The target is the acyl-CoA thioesterase of Criibacterium bergeronii.

Target sequence: MKKRHSSFIVMSEDLNHHRTLFVGKATMWLMETGFMTTAMYKKPEEVVCFAVNMSKFLKPVPSGAIIDYTGQVAHVGKSSVTVYIYGKTFDSDDICIEGLVTYITIDKTTRKKVAHGIVMDEPADEEEVKMRQRALKFLSNSNA

Starting binder: NNQSGFAMFPRYFEELQRIAMRFADGEISRAEFKREVRRAVEENSGGLEITDEDIELIFRNQLQFGRMYAEQQGIPFPQ

Predicted structure:
Amino acid sequence: MKKRHSSFIVMSEDLNHHRTLFVGKATMWLMETGFMTTAMYKKPEEVVCFAVNMSKFLKPVPSGAIIDYTGQVAHVGKSSVTVYIYGKTFDSDDICIEGLVTYITIDKTTRKKVAHGIVMDEPADEEEVKMRQRALKFLSNSNA
Amino acid sequence: NNQSGFAMFPRYFEELQRIAMRFADGEISRAEFKREVRRAVEENSGGLEITDEDIELIFRNQLQFGRMYAEQQGIPFPQ
């Protein structure tokens, strides 16, 4: 599936009391990236963010860091699109935040769920295969 | 009347985060937390059909956010 990239600078207003990136802000950026990933397939006015299926904040991120988020569609239902998103600091290959977010496609006037017609393509590499398998396992678990 | 999913998104999720933080901070009970999540979802559904299963899923996701918040704050997460 197509990849979406977004980058953010951690500013003083984005910090918690320990002066690292506030988890609320990091999660909001994650969901925004997932929304923009879905918007490559459906018009923004036809998409609603429905649920954060999983999120993990794995490493503290200092003030002034640059976080690069990457989003990619991991699964599709009839009217749902599930996106895997991860964030890395500019200076590290280690994931500092990751999540799965489900978006619902709607008719913007009636706000009823509608089929989107998006089809999963062939995975580009083993990393995408593993990502899709992780997403499916998470979605098949009631607590995932 | 909100027509764009993106335009609705920041306010809705900020409200859910505040509810989860109040629970993590011990300001509301688990039962109050679930009721407030349901209220926030229903107020922001904009006519979207929401099931009890949908509410339960969203609530579990807000529990996970609350745990991350509590960890970042260095506080224990309520039961």

Every structure and outcome described here was computed, and none rests on a measured affinity.

The first variant combined Phe9Val, Leu48Trp and Gln64Tyr, and ranked lower than the starting design, the initial reference. In the binder's first helix, Phe9 had lain against target Met31, Glu32 and Cys49, which valine did not reach. The loop tryptophan added contacts with target Ile104 and Arg111, while Tyr64, in the third helix, lost a hydrogen bond to the target's Ser55 backbone.

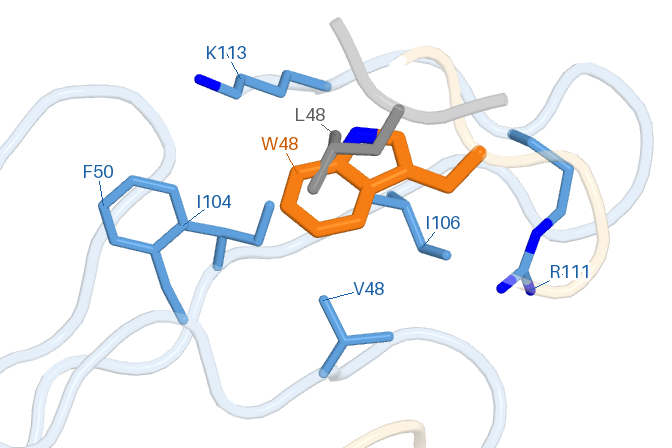
Leu48Trp near target Phe50, Ile104 and Arg111, with the old side chain gray, the new one orange and target residues blue. Dashes in these pictures mark polar contacts in a single prediction; some don't hold up in repeat predictions, and the text doesn't count them.

Asn2Ser, Phe6Met and Phe13Val left the ranking essentially unchanged. Binder position 2 made no lasting contact, and Met6 still met target Phe35. Val13 gave up target Cys49 but kept Met28 and Met31, suggesting that this first-helix position needed no ring.

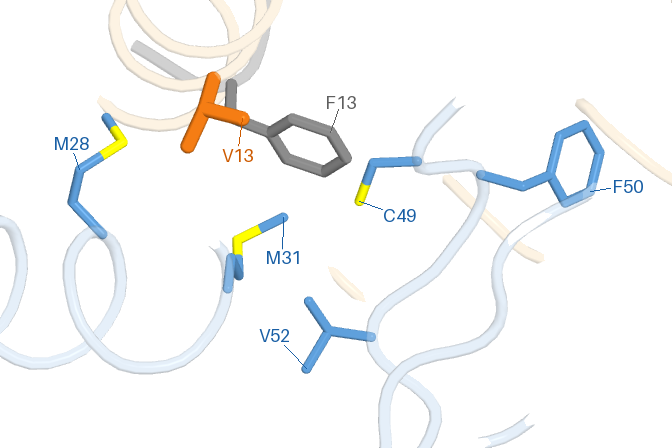
Phe13Val beside target Met28, Met31 and Cys49.

With Phe9His, Phe13Met, Ile50Trp and Phe65Tyr, predicted affinity fell. His9 lost phenylalanine's contacts, and Met13 no longer reached target Cys49. The loop's Trp50 settled against target Phe50, and Tyr65 kept target Val23 and Gly24. No single mutation could be blamed.

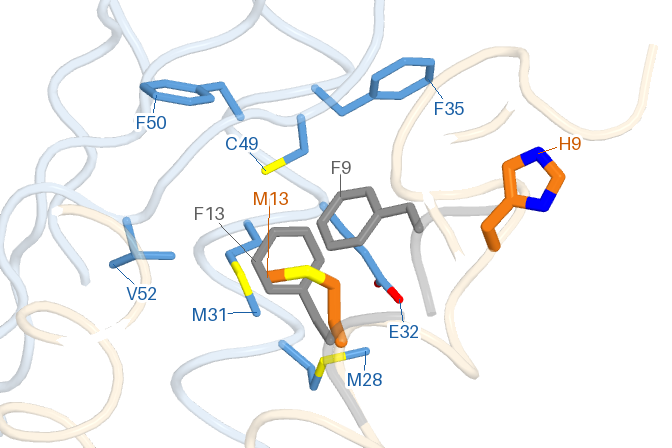
Phe13Met and Phe9His facing target Met28, Met31, Glu32 and Cys49.

Ile58Val and Asn61Gly, both in the third helix, ranked higher and became the reference. Valine rested on target Phe50, which isoleucine had only grazed, although glycine gave up a hydrogen bond to the target's Val52 backbone. Smaller side chains may have let the helix sit more comfortably against this strand.

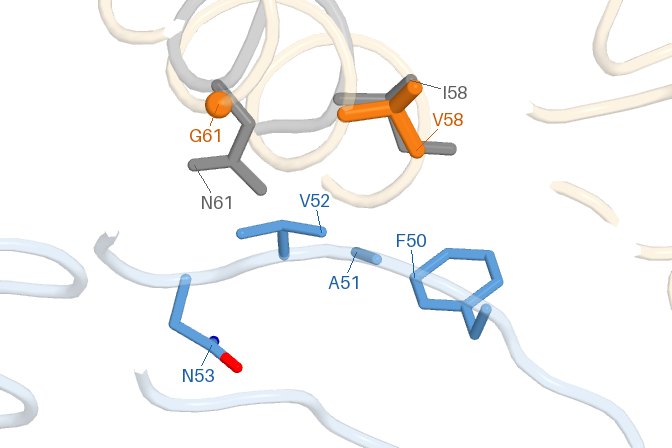
Asn61Gly and Ile58Val along target Phe50, Ala51, Val52 and Asn53.

The calculation disfavored Phe9Leu, Tyr12Phe and Met68Gln. Neither Leu9 nor Phe12 held a steady contact. In the third helix, Met68 had spanned target Val23, Ser55, Lys56 and Phe57, whereas glutamine offered only a hydrogen bond to the Phe57 backbone, possibly a poor exchange for that packing.

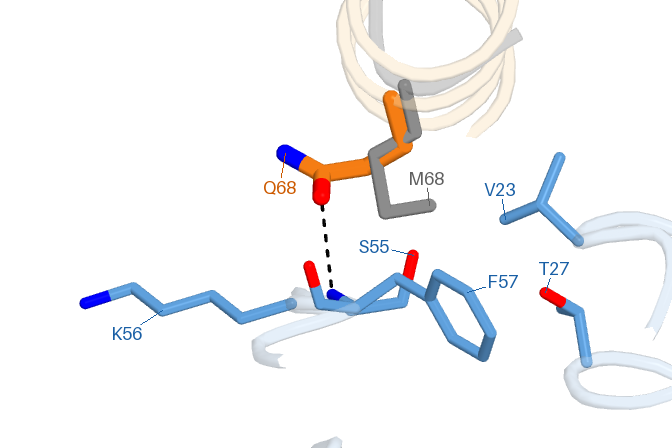
Met68Gln near target Val23, Ser55, Lys56 and Phe57.

Phe6Leu alone made no appreciable difference to the ranking. Phenylalanine had touched target Val48 and Phe50 in the reference, while leucine met Phe35, so this end of the first helix seemed adaptable.

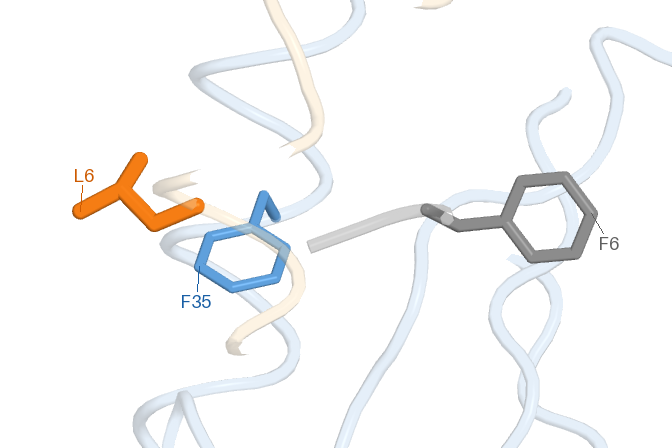
Phe6Leu near target Phe35, with the old binder laid onto the new pose.

Predicted affinity rose with Gly5Asn, Phe13Leu, Ser45Leu and Leu57Phe, and all four were carried forward. Asn5 reached target Glu45, and Leu13 exchanged target Cys49 for Val52. In the loop, Leu45 covered target Val48 and Phe50, where serine had made no lasting contact. The third helix's Phe57 kept target Phe50 and Ala51 and added Asn53, Thr102 and Leu139. Broader burial of nonpolar surface plausibly explained the joint gain.

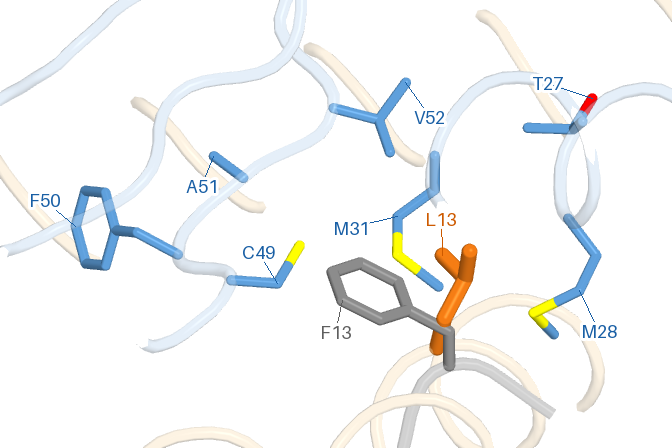
Phe13Leu among target Met28, Met31, Cys49 and Val52.

Tyr12Leu with Phe65Ile ranked far worse. In the first helix, Tyr12 had lain against target Phe50 and hydrogen-bonded to its backbone; leucine did neither. In the third, Phe65 had covered target Val23, Gly24 and Thr27, but isoleucine reached only Thr27. A flat ring may suit the surface left open by that glycine.

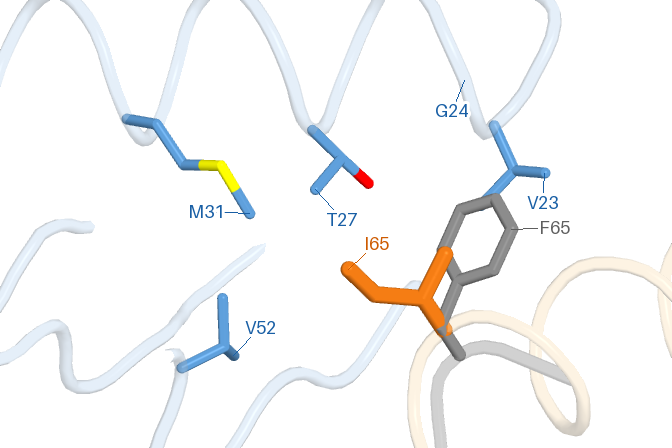
Phe65Ile beside target Val23, Gly24 and Thr27.

Phe9Asn by itself left predicted affinity about level. Contacts with target Met31, Phe35, Val48 and Cys49 disappeared, while binder Ala7 and Met8 picked up Phe35. The ring was therefore dispensable here, a caution against blaming position 9 for the earlier declines.

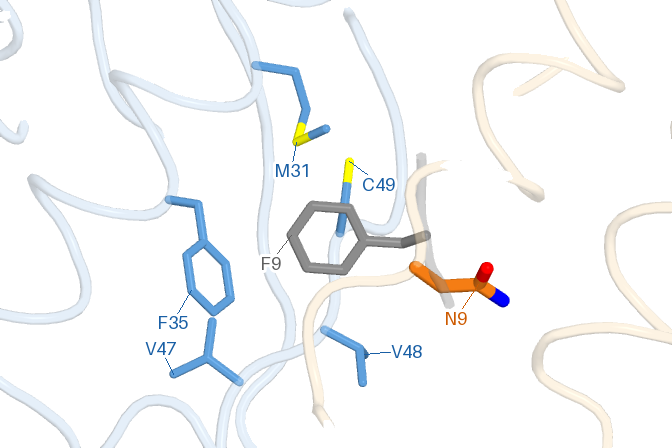
Phe9Asn near target Met31, Phe35, Val48 and Cys49.

The ranking also held steady with Tyr12His and Glu49Asp. Histidine lost tyrosine's hold on target Phe50, and either acid in the loop only brushed target Lys113. This tolerance pointed to Phe65Ile as the likelier cause of the earlier steep drop.

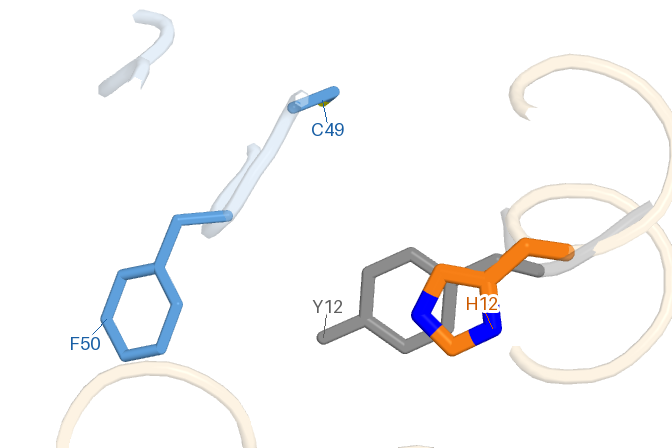
Tyr12His next to target Cys49 and Phe50.

Phe6Ala, Phe9Asn and Gln62Met were favored by the calculation and formed the next reference. Neither Ala6 nor Asn9 made steady contacts, but binder Met8 took over target Met31, Glu32 and Phe35, previously covered by the two rings. Position 62, in the third helix, stayed marginal to the interface. Shedding bulk may have let the first helix resettle, though the contacts did not clearly explain the gain.

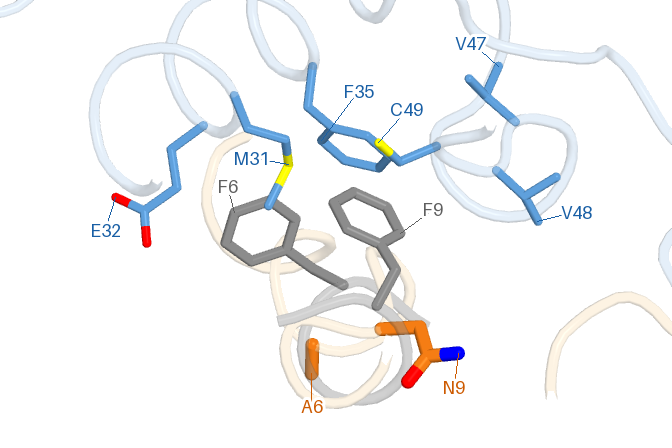
Phe9Asn and Phe6Ala facing target Met31, Glu32, Phe35 and Cys49.

Predicted affinity fell sharply with Ser4Thr, Asp54Asn, Phe65Met and Tyr69Thr. In the reference, Ser4 had skimmed target Glu45, Asp54 had met target Phe50, and the two rings had covered target Phe22, Val23, Gly24 and Thr27. The variant could not be placed reliably, so its contacts were unknown and the loss of the rings was only a suspected cause.

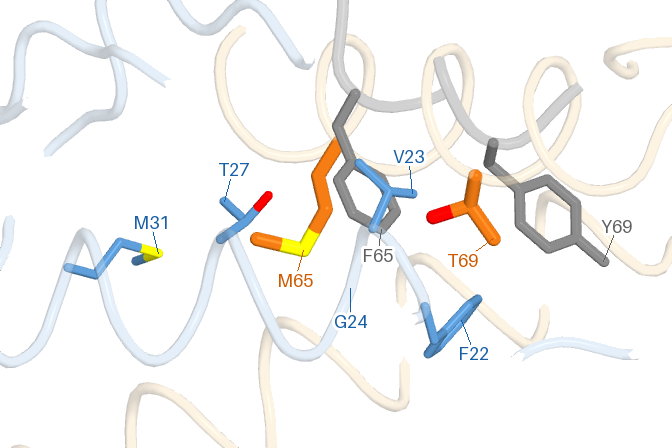
Phe65Met and Tyr69Thr with target Phe22, Val23, Gly24 and Thr27.

Asn5Ser and Phe65Lys ranked much lower. Position 5 had little contact to lose. Lysine hydrogen-bonded to target Thr27 but left Val23 and Gly24, and binder Gln17 lost its bond to the Gly24 backbone. A flexible, charged chain probably covered this patch poorly.

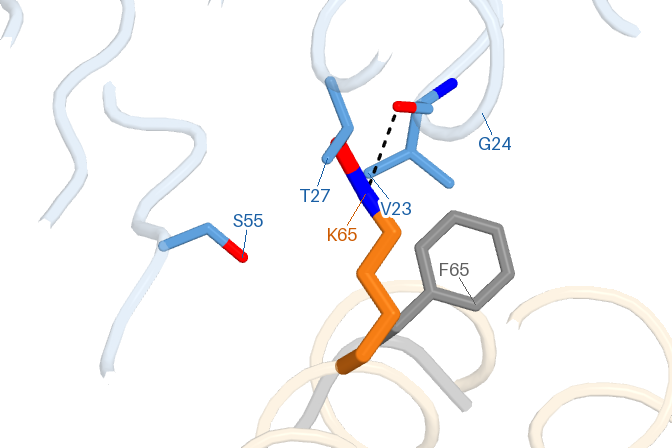
Phe65Lys near target Val23, Gly24 and Thr27.

Leu13Ser with Glu14Asp decreased predicted affinity. Serine retained target Met28 and Met31 but lost Val52, and the shorter aspartate drew back from Met28. A small polar group likely suited these greasy neighbors less well than leucine.

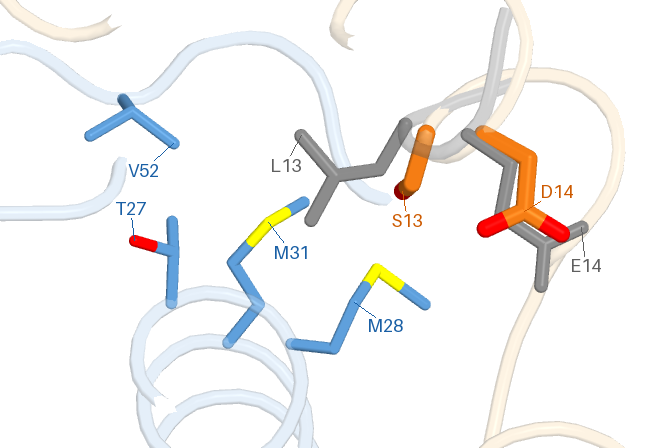
Leu13Ser and Glu14Asp facing target Met28, Met31 and Val52.

Met8Leu, Leu13Phe and Val58Ile ranked worse. Leu8 lost target Glu32, while Phe13 added target Thr27 and Ile58 added target Ala51. Binder Tyr12 and Leu45, however, lost contacts with the target's strand, so the added bulk may have disturbed the fit nearby.

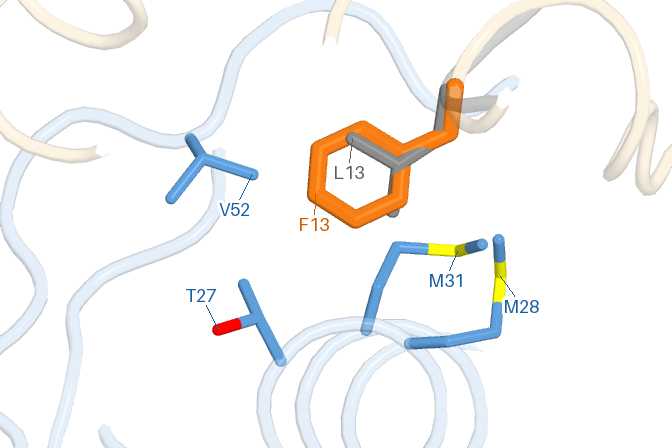
Leu13Phe among target Thr27, Met28, Met31 and Val52.

Asn1Met, Asn2Asp, Leu13Ala and Gln72Asn were disfavored by the calculation. The first two stayed clear of the target, and Ala13 fell short of target Val52. Late in the third helix, Gln72 had hydrogen-bonded to target Asn16, His18 and the backbones of Leu21 and Val23. Asparagine, one carbon shorter, kept only the Asn16 bond.

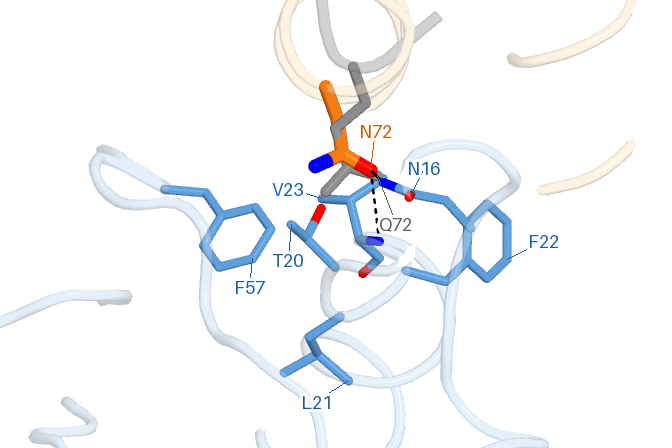
Gln72Asn near target Asn16, Leu21, Phe22 and Val23.

For Gly47Tyr with Gln72Phe, predicted affinity decreased. The loop tyrosine gained a hydrogen bond to target Arg111, and Phe72 nestled against target Val23, Phe57 and Pro60. All the hydrogen bonds at position 72 vanished, however, and nonpolar contact apparently did not replace them.

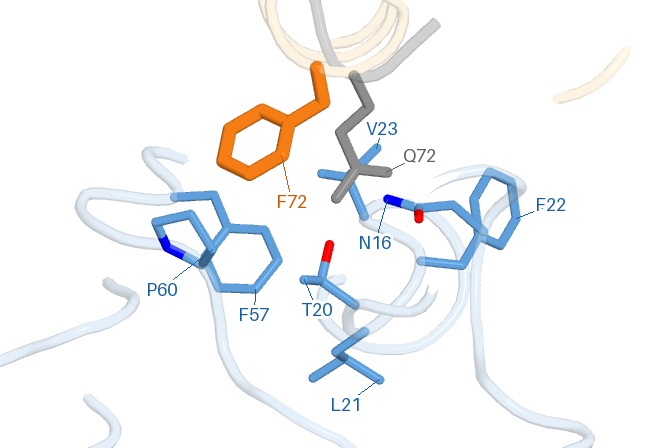
Gln72Phe near target Asn16, Val23, Phe57 and Pro60.

Pro10Val alone ranked better and was kept. Valine pressed against target Met28, which proline had hardly reached. Binder Asn5 gained hydrogen bonds to the backbones of target Pro44 and Glu45, while Met8 left target Met31, Glu32 and Phe35. Valine also restored a backbone NH, which may have helped the first helix adjust.

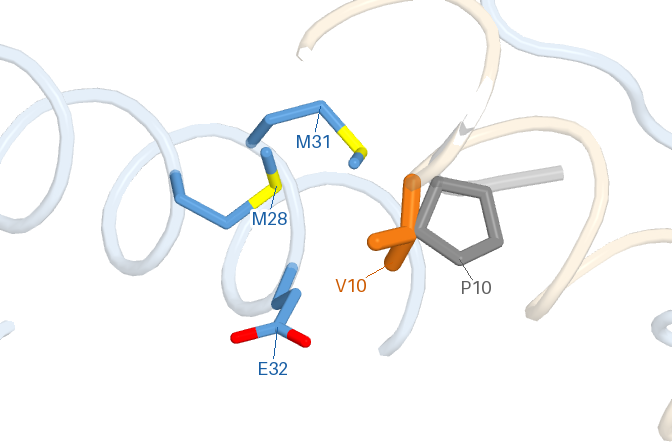
Pro10Val beside target Met28, Met31 and Glu32.

That variant was the best overall, ranking far above the start with a confidently predicted interface. It carried Gly5Asn, Phe6Ala, Phe9Asn, Pro10Val, Phe13Leu, Ser45Leu, Leu57Phe, Ile58Val, Asn61Gly and Gln62Met.

Final binder: NNQSNAAMNVRYLEELQRIAMRFADGEISRAEFKREVRRAVEENLGGLEITDEDIEFVFRGMLQFGRMYAEQQGIPFPQ

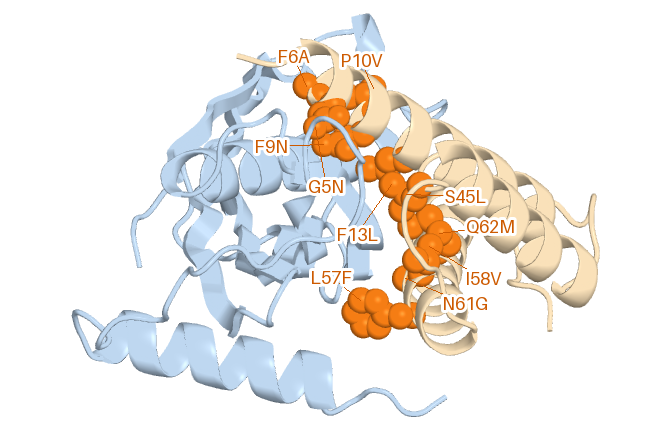
The final complex, with the target pale blue, the binder pale orange and side chains that differ from the start as orange spheres.

The predictions favored nonpolar coverage of two target surfaces. Along the helix bearing Gly24, Thr27, Met28 and Met31, they preferred binder Val10, a medium-sized hydrophobe such as Leu13, and above all Phe65. Around the strand bearing Val48 and Phe50, they preferred binder Leu45, Phe57 and Val58, with a tiny residue at 61. Polar contacts completed the modelled interface: binder Gln72 bonded to the target's Asn16 loop, while Asn5 and, in the final pose, Asn9 bonded to target backbone. Binder Met68 also appeared worth keeping, whereas rings at 6 and 9 were unnecessary.

The calculation disfavored variants that replaced Phe65, especially with a nonaromatic residue, shrank position 13 to serine or alanine, or disrupted Gln72's hydrogen bonds. Apart from Pro10Val, these preferences came from mutations made in groups, so they remain inferences about individual positions.